Shaping a minibinder against a bacterial DUF3990 domain-containing protein

An aspartate on a helix of the target, a bacterial DUF3990 domain-containing protein, marked the binding site by gathering hydrogen bonds from the backbone of an 87-residue minibinder. All structures and outcomes described here were computed, and none was confirmed by experiment.

Target sequence: MKVYHASNTIIKRPDTLHSRVALDFGQGFYVTVLREQAIKYGERFKLRKQQAFLNVYELSDGWQAKNIKKFTAYDAEWLDFITANRRQRSVVSYDCVEGGIANDRIFRTIDLFLSQDISRDEALKRLRFEEPNHQICFLKQALIDAFLSFIDAEEI

Starting binder: MFFLYALSQMSPSEARSVMRRLLRFLDEENYAEFDRLARELGLSDDPDENHYYNPFGSDYIFLMLFKMTPEEREEYKERVIDRLARR

This is the structural model for those sequences.
């Protein structure tokens, strides 16, 4: 299936080491099946007067390895997982994480929770109204090497 | 790290100085210095200078402030500082 990654550069050989260690699902390579979501994300580079590229990859069958975590909702488990990853360098033992990502509203809700402006229960209440979008994070280079192949890059 | 959380670890005076600098860089279209300051202080993790960007909306503070008028930006700054002063 086709998956997408927006960047200010063309990424023919993705890896797990070029991203920051304290990202939502951890240090890895992030893709989505939602083409329009990736294009929308790419607008942030153009707003900064940079080039924006939609990197397109083929994700071959079998990538859903044994040690995958899947989130289906912005629930307590999701909230605890992403806040732990962003506050700690400490490790998740998954090979891959799939789930919804924070949009601007969700990220603001989490920020208000962490700054103690709203309670955890209030944050979870707000998060239940959000529909999950899509992200796959590859945390192991072996999965990228085995299942992810560069197809093309499109200027956004 | 998260923007409001990072500011909450500062004194209100320090947070006001940071906000004033961020808004000045934005007004000057000095996005490189905006991003550098935000990253240095743990206020945002976008853009990723290592060519890998998380498609998460982790850059929400830049995008939110970018869409505001200068008056709206000033009002937002004052609301944030007032909130921090009451903590």
């Amino acid at each position: 299936m086709k998956v997408y990654h927006a960047s200010n550069t063309i990424i023919k050989r993705p890896d797990t080491l070029h991203s920051r260690v304290a990202l939502d699902f951890g240090q890895g390579f992030y893709v989505t099946v939602l083409r329009e979501q990736a294009i929308k994300y790419g607008e942030r580079f153009k707003l900064r007067k940079q080039q924006a590229f939609l990197n397109v990859y083929e994700l071959s069958d079998g990538w859903q390895a044994k040690n995958i975590k899947k989130f289906t909702a912005y629930d307590a488990e999701w909230l605890d997982f992403i806040t732990a990853n962003r506050r700690q360098r400490s490790v998740v033992s998954y090979d891959c994480v799939e789930g919804g990502i924070a949009n601007d509203r969700i990220f603001r809700t989490i920020d208000l929770f962490l700054s103690q402006d709203i309670s955890r229960d209030e944050a979870l209440k707000r998060l239940r109204f959000e529909e999950p979008n899509h992200q796959i994070c590859f945390l192991k280079q072996a999965l990228i090497d085995a299942f992810l192949s560069f197809i093309d890059a499109e200027e956004i | 790290m998260f923007f409001l959380y990072a500011l909450s670890q500062m004194s209100p005076s320090e947070a006001r100085s940071v906000m004033r600098r961020l808004l000045r860089f934005l007004d000057e279209e000095n996005y490189a210095e905006f991003d550098r300051l935000a990253r240095e202080l743990g206020l945002s993790d976008d853009p990723d200078e290592n060519h890998y960007y998380n498609p998460f909306g982790s850059d929400y503070i830049f995008l939110m402030l970018f869409k505001m008028t200068p008056e709206e930006r000033e009002e937002y700054k004052e609301r944030v500082i007032d909130r921090l002063a009451r903590r």

That aspartate, target D111, met the backbone of binder F3, L4 and Y5 at the start of helix 1, as well as the side chain of binder Y60. A long binder loop lay across target H18, R20 and Y41, while helix 4 faced target R44, L47 and R48. Each candidate carried one or more swaps in the binder and was compared with the parent sequence, the best design up to that point.

The first swap, F to K at position 3, was computed to be unfavorable. Binder F3 had bonded to target D111 through its backbone, and the lysine candidate could not be placed reliably. Lysine has the same backbone, so that contact did not explain the result.

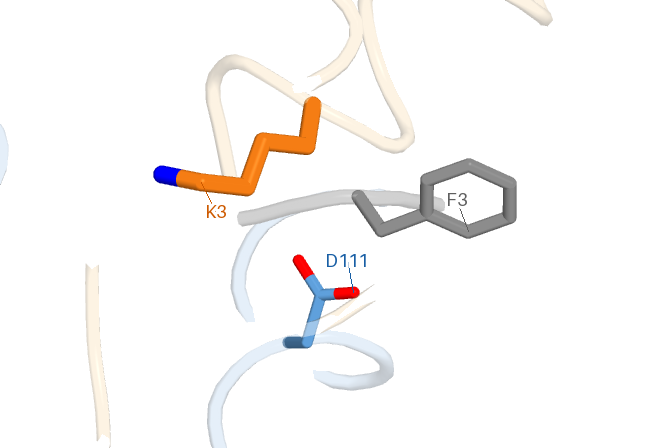
F to K at position 3, with the old side chain in gray, the new one in orange and target D111 in blue. These views use one predicted model apiece and draw its polar contacts as dashes; the description keeps to bonds found in a majority of the models.

Changing F to Y at position 66 was predicted to be harmless but no improvement, and the parent sequence stayed. Both rings rested against target L47, and the added hydroxyl found no partner.

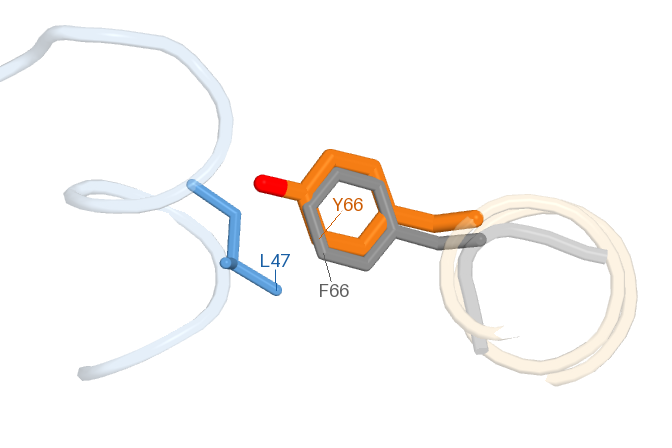
F to Y at position 66, beside target L47.

A candidate with D to A at position 46 was predicted to be helpful and became the parent sequence. The loop aspartate had only grazed target R20, whereas the alanine hydrogen-bonded to it through the backbone. Binder D48 gained a salt bridge to the same arginine, although the like-charged binder R39 also drew close. Removing one carboxylate may have let the loop settle more closely around target R20.

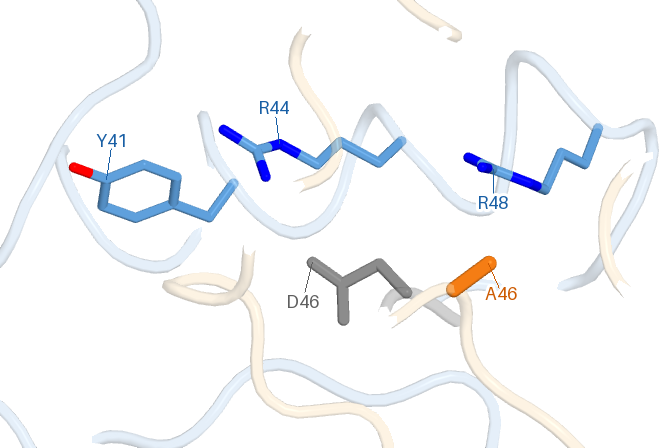
D to A at position 46, shown with target Y41, R44 and R48.

Swapping D to V at position 59 was computed to be strongly unfavorable. From helix 4, the aspartate had lain against target R44 and formed a salt bridge with target R48. Valine left no dependable model of the complex, probably because it could not offset the charge of these arginines.

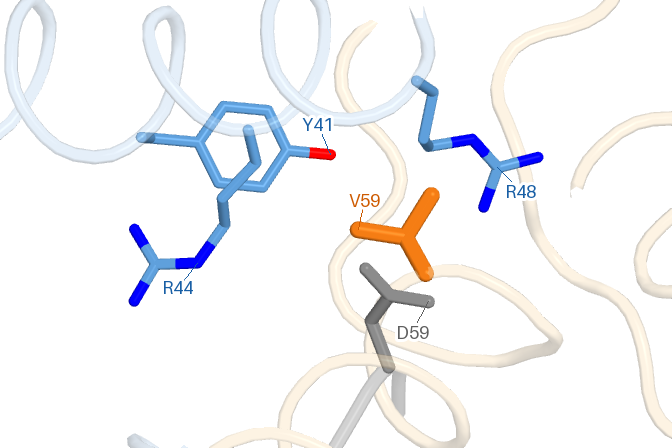
D to V at position 59, with target Y41, R44 and R48.

The swap of D to I at position 48 was predicted to be very harmful. The loop's salt bridge from this position to target R20 disappeared, and isoleucine made no lasting contact in its place, suggesting that the charge pair helped anchor the loop.

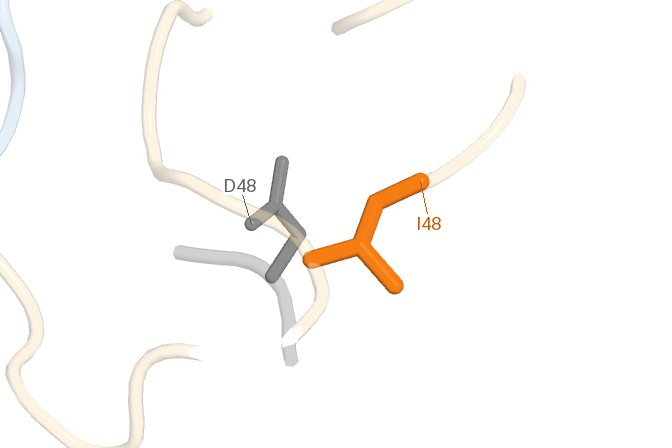
D to I at position 48, with the old binder overlaid on the new pose and no target residue near enough to draw.

For F to H at position 2, the computed effect was highly unfavorable. The phenyl ring had nestled among target R86, F107, I110, D111 and L114, and with histidine the binder's placement became uncertain. A smaller, more polar ring presumably suited this largely hydrophobic patch poorly.

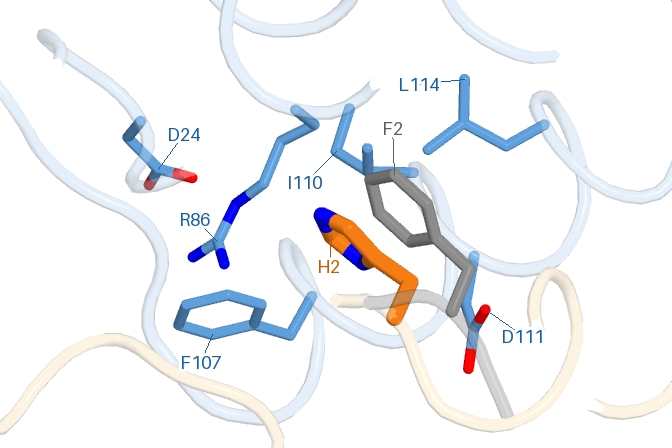
F to H at position 2, among target R86, F107, I110, D111 and L114.

Together, G to A at position 57 and L to Q at position 63 were predicted to be neutral, and neither was kept. The alanine gained packing against target Y41 and I101 and a backbone hydrogen bond to target R44. The glutamine only skimmed that arginine, where leucine had packed, and binder A46 lost its bond to target R20. Gains and losses may have cancelled.

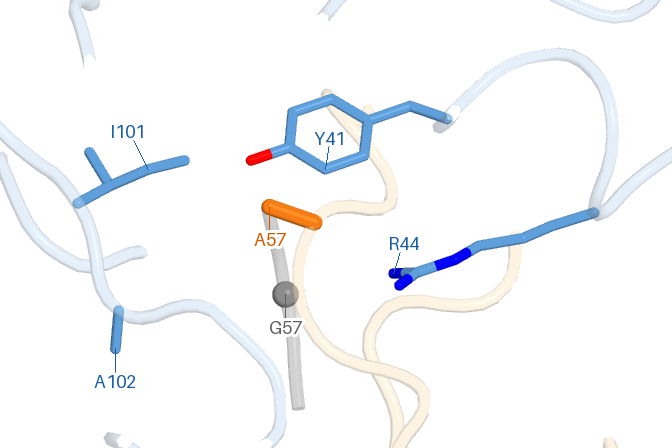
G to A at position 57 near target Y41, R44, I101 and A102, with the old binder overlaid on the new pose.

Combining D to R at position 59 with L to P at position 63 was predicted to be severely harmful. Both original residues had touched target R44, the aspartate also pairing with target R48, and no credible complex remained. Charge repulsion and proline's disruption of helix 4 were both plausible causes, which this candidate could not separate.

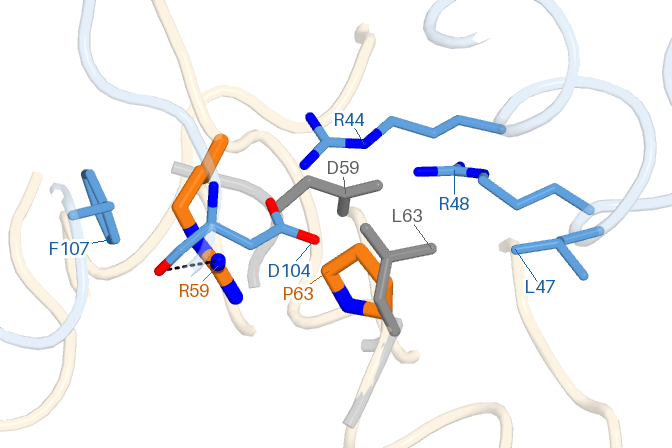
D to R at position 59 and L to P at position 63, facing target R44, L47 and R48.

Y to F at position 31 was computed to be neutral and was not carried forward. Either ring on helix 3 lay against target R48, so the hydroxyl appeared dispensable.

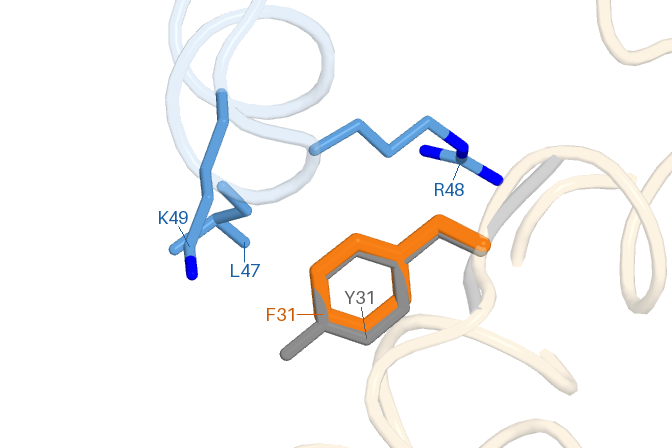
Y to F at position 31, beside target L47, R48 and K49.

The pairing of N to S at position 50 with L to V at position 63 was computed to be favorable, and both entered the parent sequence. Position 50 remained at the fringe, near target H18. Valine kept leucine's contact with target R44 and added target L47, while binder M1 gained packing against target R86. Broader nonpolar contact may have helped, but neither swap was tested alone.

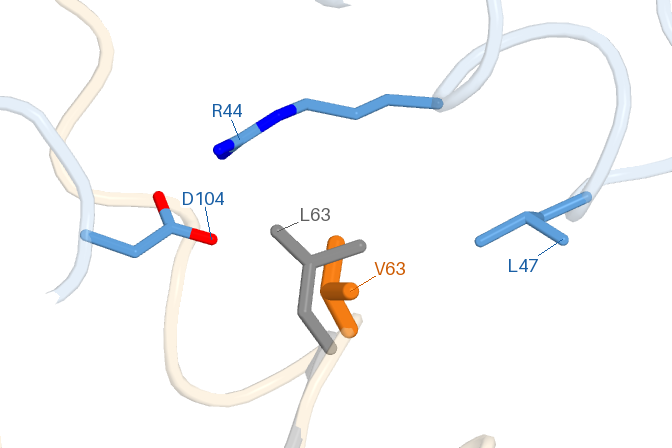
L to V at position 63, with target R44, L47 and D104.

With F to N at position 3, the prediction was strongly unfavorable. The parent's backbone bond to target D111 gave way to an ill-defined complex, as it had with lysine. The phenyl ring may have helped organize the start of helix 1, although its target contacts did not show this.

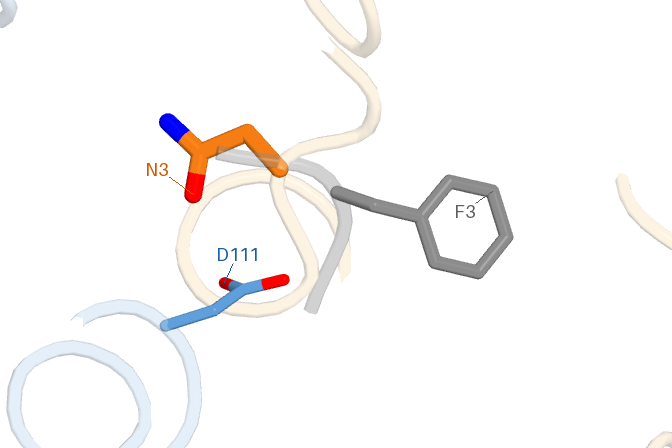
F to N at position 3 beside target D111, with the variant overlaid on the earlier design's pose.

A candidate bearing F to R at position 3 and F to I at position 56 was predicted to be very harmful. Binder F3 had bonded to target D111, and binder F56 had pressed against target D24, Y30 and I101. The candidate had no trustworthy placement. Since other polar residues at position 3 had fared badly alone, the isoleucine's share remained unknown.

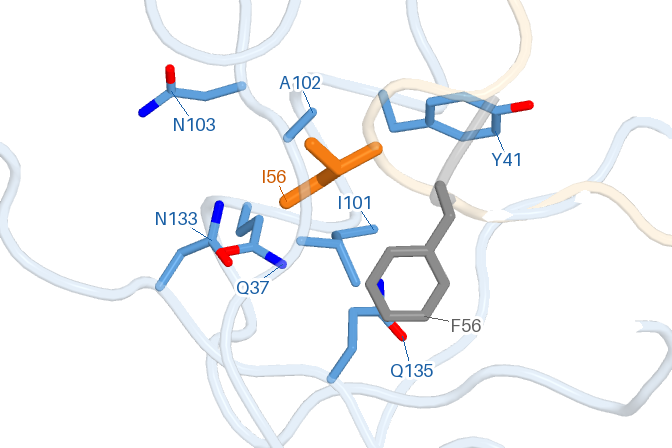
F to I at position 56, near target Y41, I101, A102 and Q135.

Exchanging F to M at position 62 was computed to be markedly unfavorable. The ring had covered target L47 and R48, whereas methionine scarcely reached the arginine, and binder E29 lost a salt bridge to target K49. A flexible chain apparently could not replace the broad aromatic face.

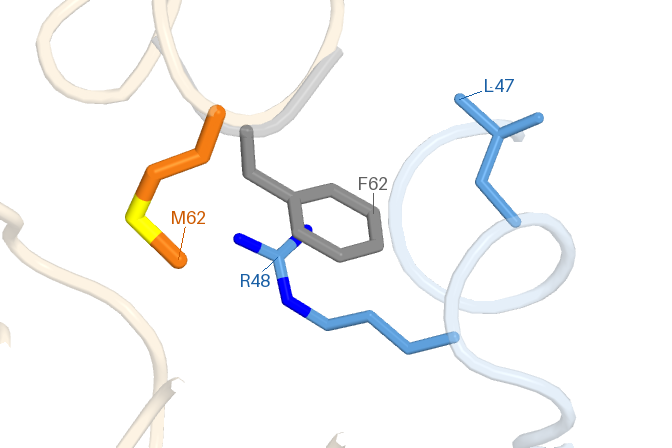
F to M at position 62, against target L47 and R48.

The swap of Y to F at position 53 was predicted to be harmless, though without benefit, leaving the parent sequence unchanged. Tyrosine had lightly brushed target H5, while phenylalanine packed among target I11, P14, D15, H18 and F29. That gain was perhaps offset as binder Y52 lost a backbone bond to target H18 and binder M1 left target R86.

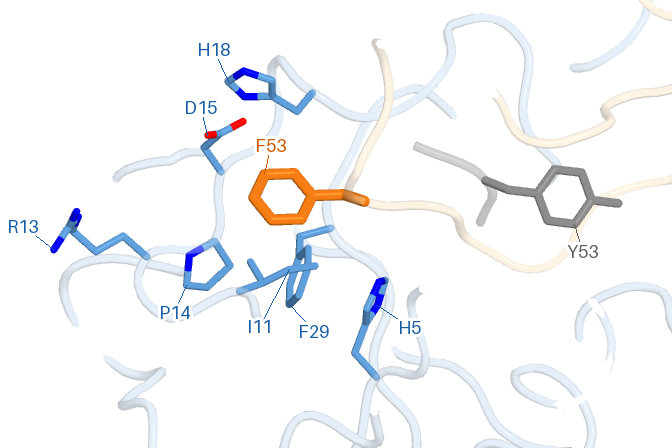
Y to F at position 53 near target H5, I11, P14, D15, H18 and F29, with the old binder overlaid on the new pose.

Changing F to A at position 66 was predicted to be helpful, and this candidate became the parent sequence. Alanine gave up most of the ring's contact with target L47, and binder D45 lost a salt bridge to target R86. In exchange, binder K67 paired with target E43, and binder H51 and G57 hydrogen-bonded to target R20 and A102, respectively. Less bulk than either aromatic residue may have let helix 4 seat better.

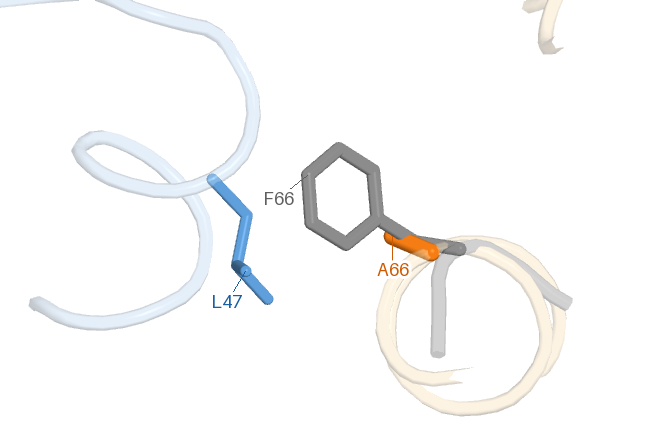
F to A at position 66, beside target L47.

G to I at position 57 was computed to be unfavorable. Glycine's backbone bond to target A102 was replaced by glancing contacts, and binder D45 and H51 lost polar links to target R20, despite some new contacts elsewhere. Alanine had been tolerated in a paired swap, so the larger, branched side chain probably crowded the site.

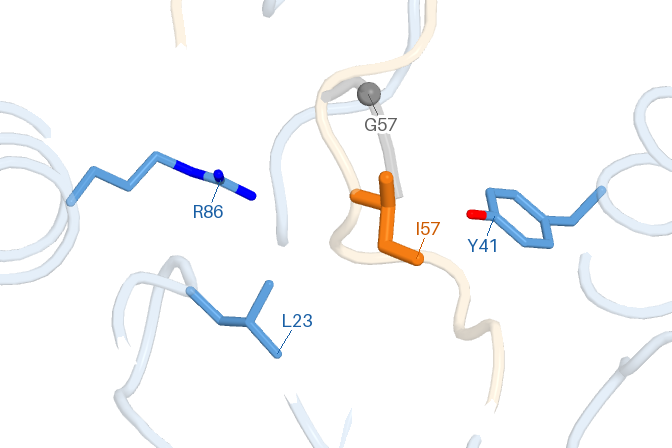
G to I at position 57 near target L23, Y41 and R86, with the old binder overlaid on the new pose.

Joining L to S at position 4 with M to D at position 64 was predicted to be highly harmful. Leucine had packed against target D111 and L112 and bonded to the aspartate through its backbone, while serine hardly touched it. Position 64 went from slight contact with target R108 to a salt bridge, but hydrogen bonds to target R20 and R86 vanished elsewhere. Loss of the leucine was a likely cause, though it was not isolated.

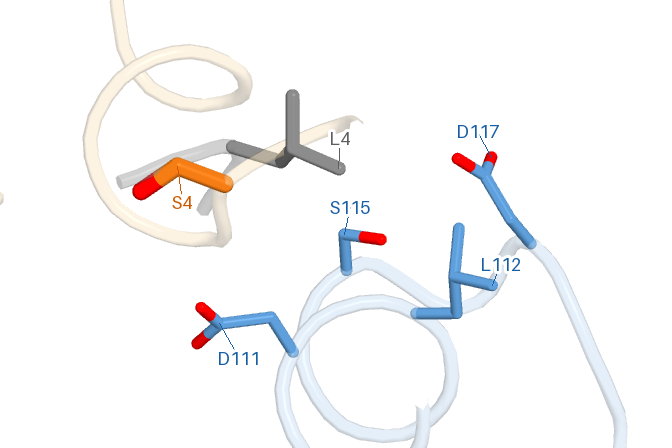
L to S at position 4, with target D111, L112, S115 and D117.

The best design carried D to A at position 46, N to S at position 50, L to V at position 63 and F to A at position 66. It was computed to be far more favorable than the start, with a confidently predicted interface.

Final binder: MFFLYALSQMSPSEARSVMRRLLRFLDEENYAEFDRLARELGLSDAPDESHYYNPFGSDYIFVMLAKMTPEEREEYKERVIDRLARR

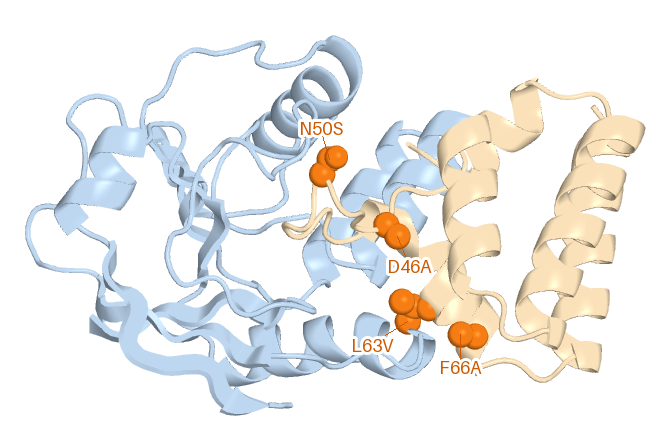
The final complex, with the target in pale blue, the binder in pale orange and the side chains that differ from the start as orange spheres.

The predictions favored a binder with hydrophobic F2, F3 and L4 presenting its backbone to target D111. They also favored acidic side chains opposite the target's arginines, with binder D48 at target R20 and binder D59 at target R44 and R48, and an aromatic ring at binder position 62 over target L47 and R48. Small residues suited binder positions 46, 57 and 66, serine 50 and valine 63 helped as a pair, and the hydroxyls at 31 and 53 appeared optional. The changes to avoid were polar side chains at binder positions 2 and 3, and probably 4, loss of the acid at 48 or 59, loss of the ring at 62, and bulk at 57.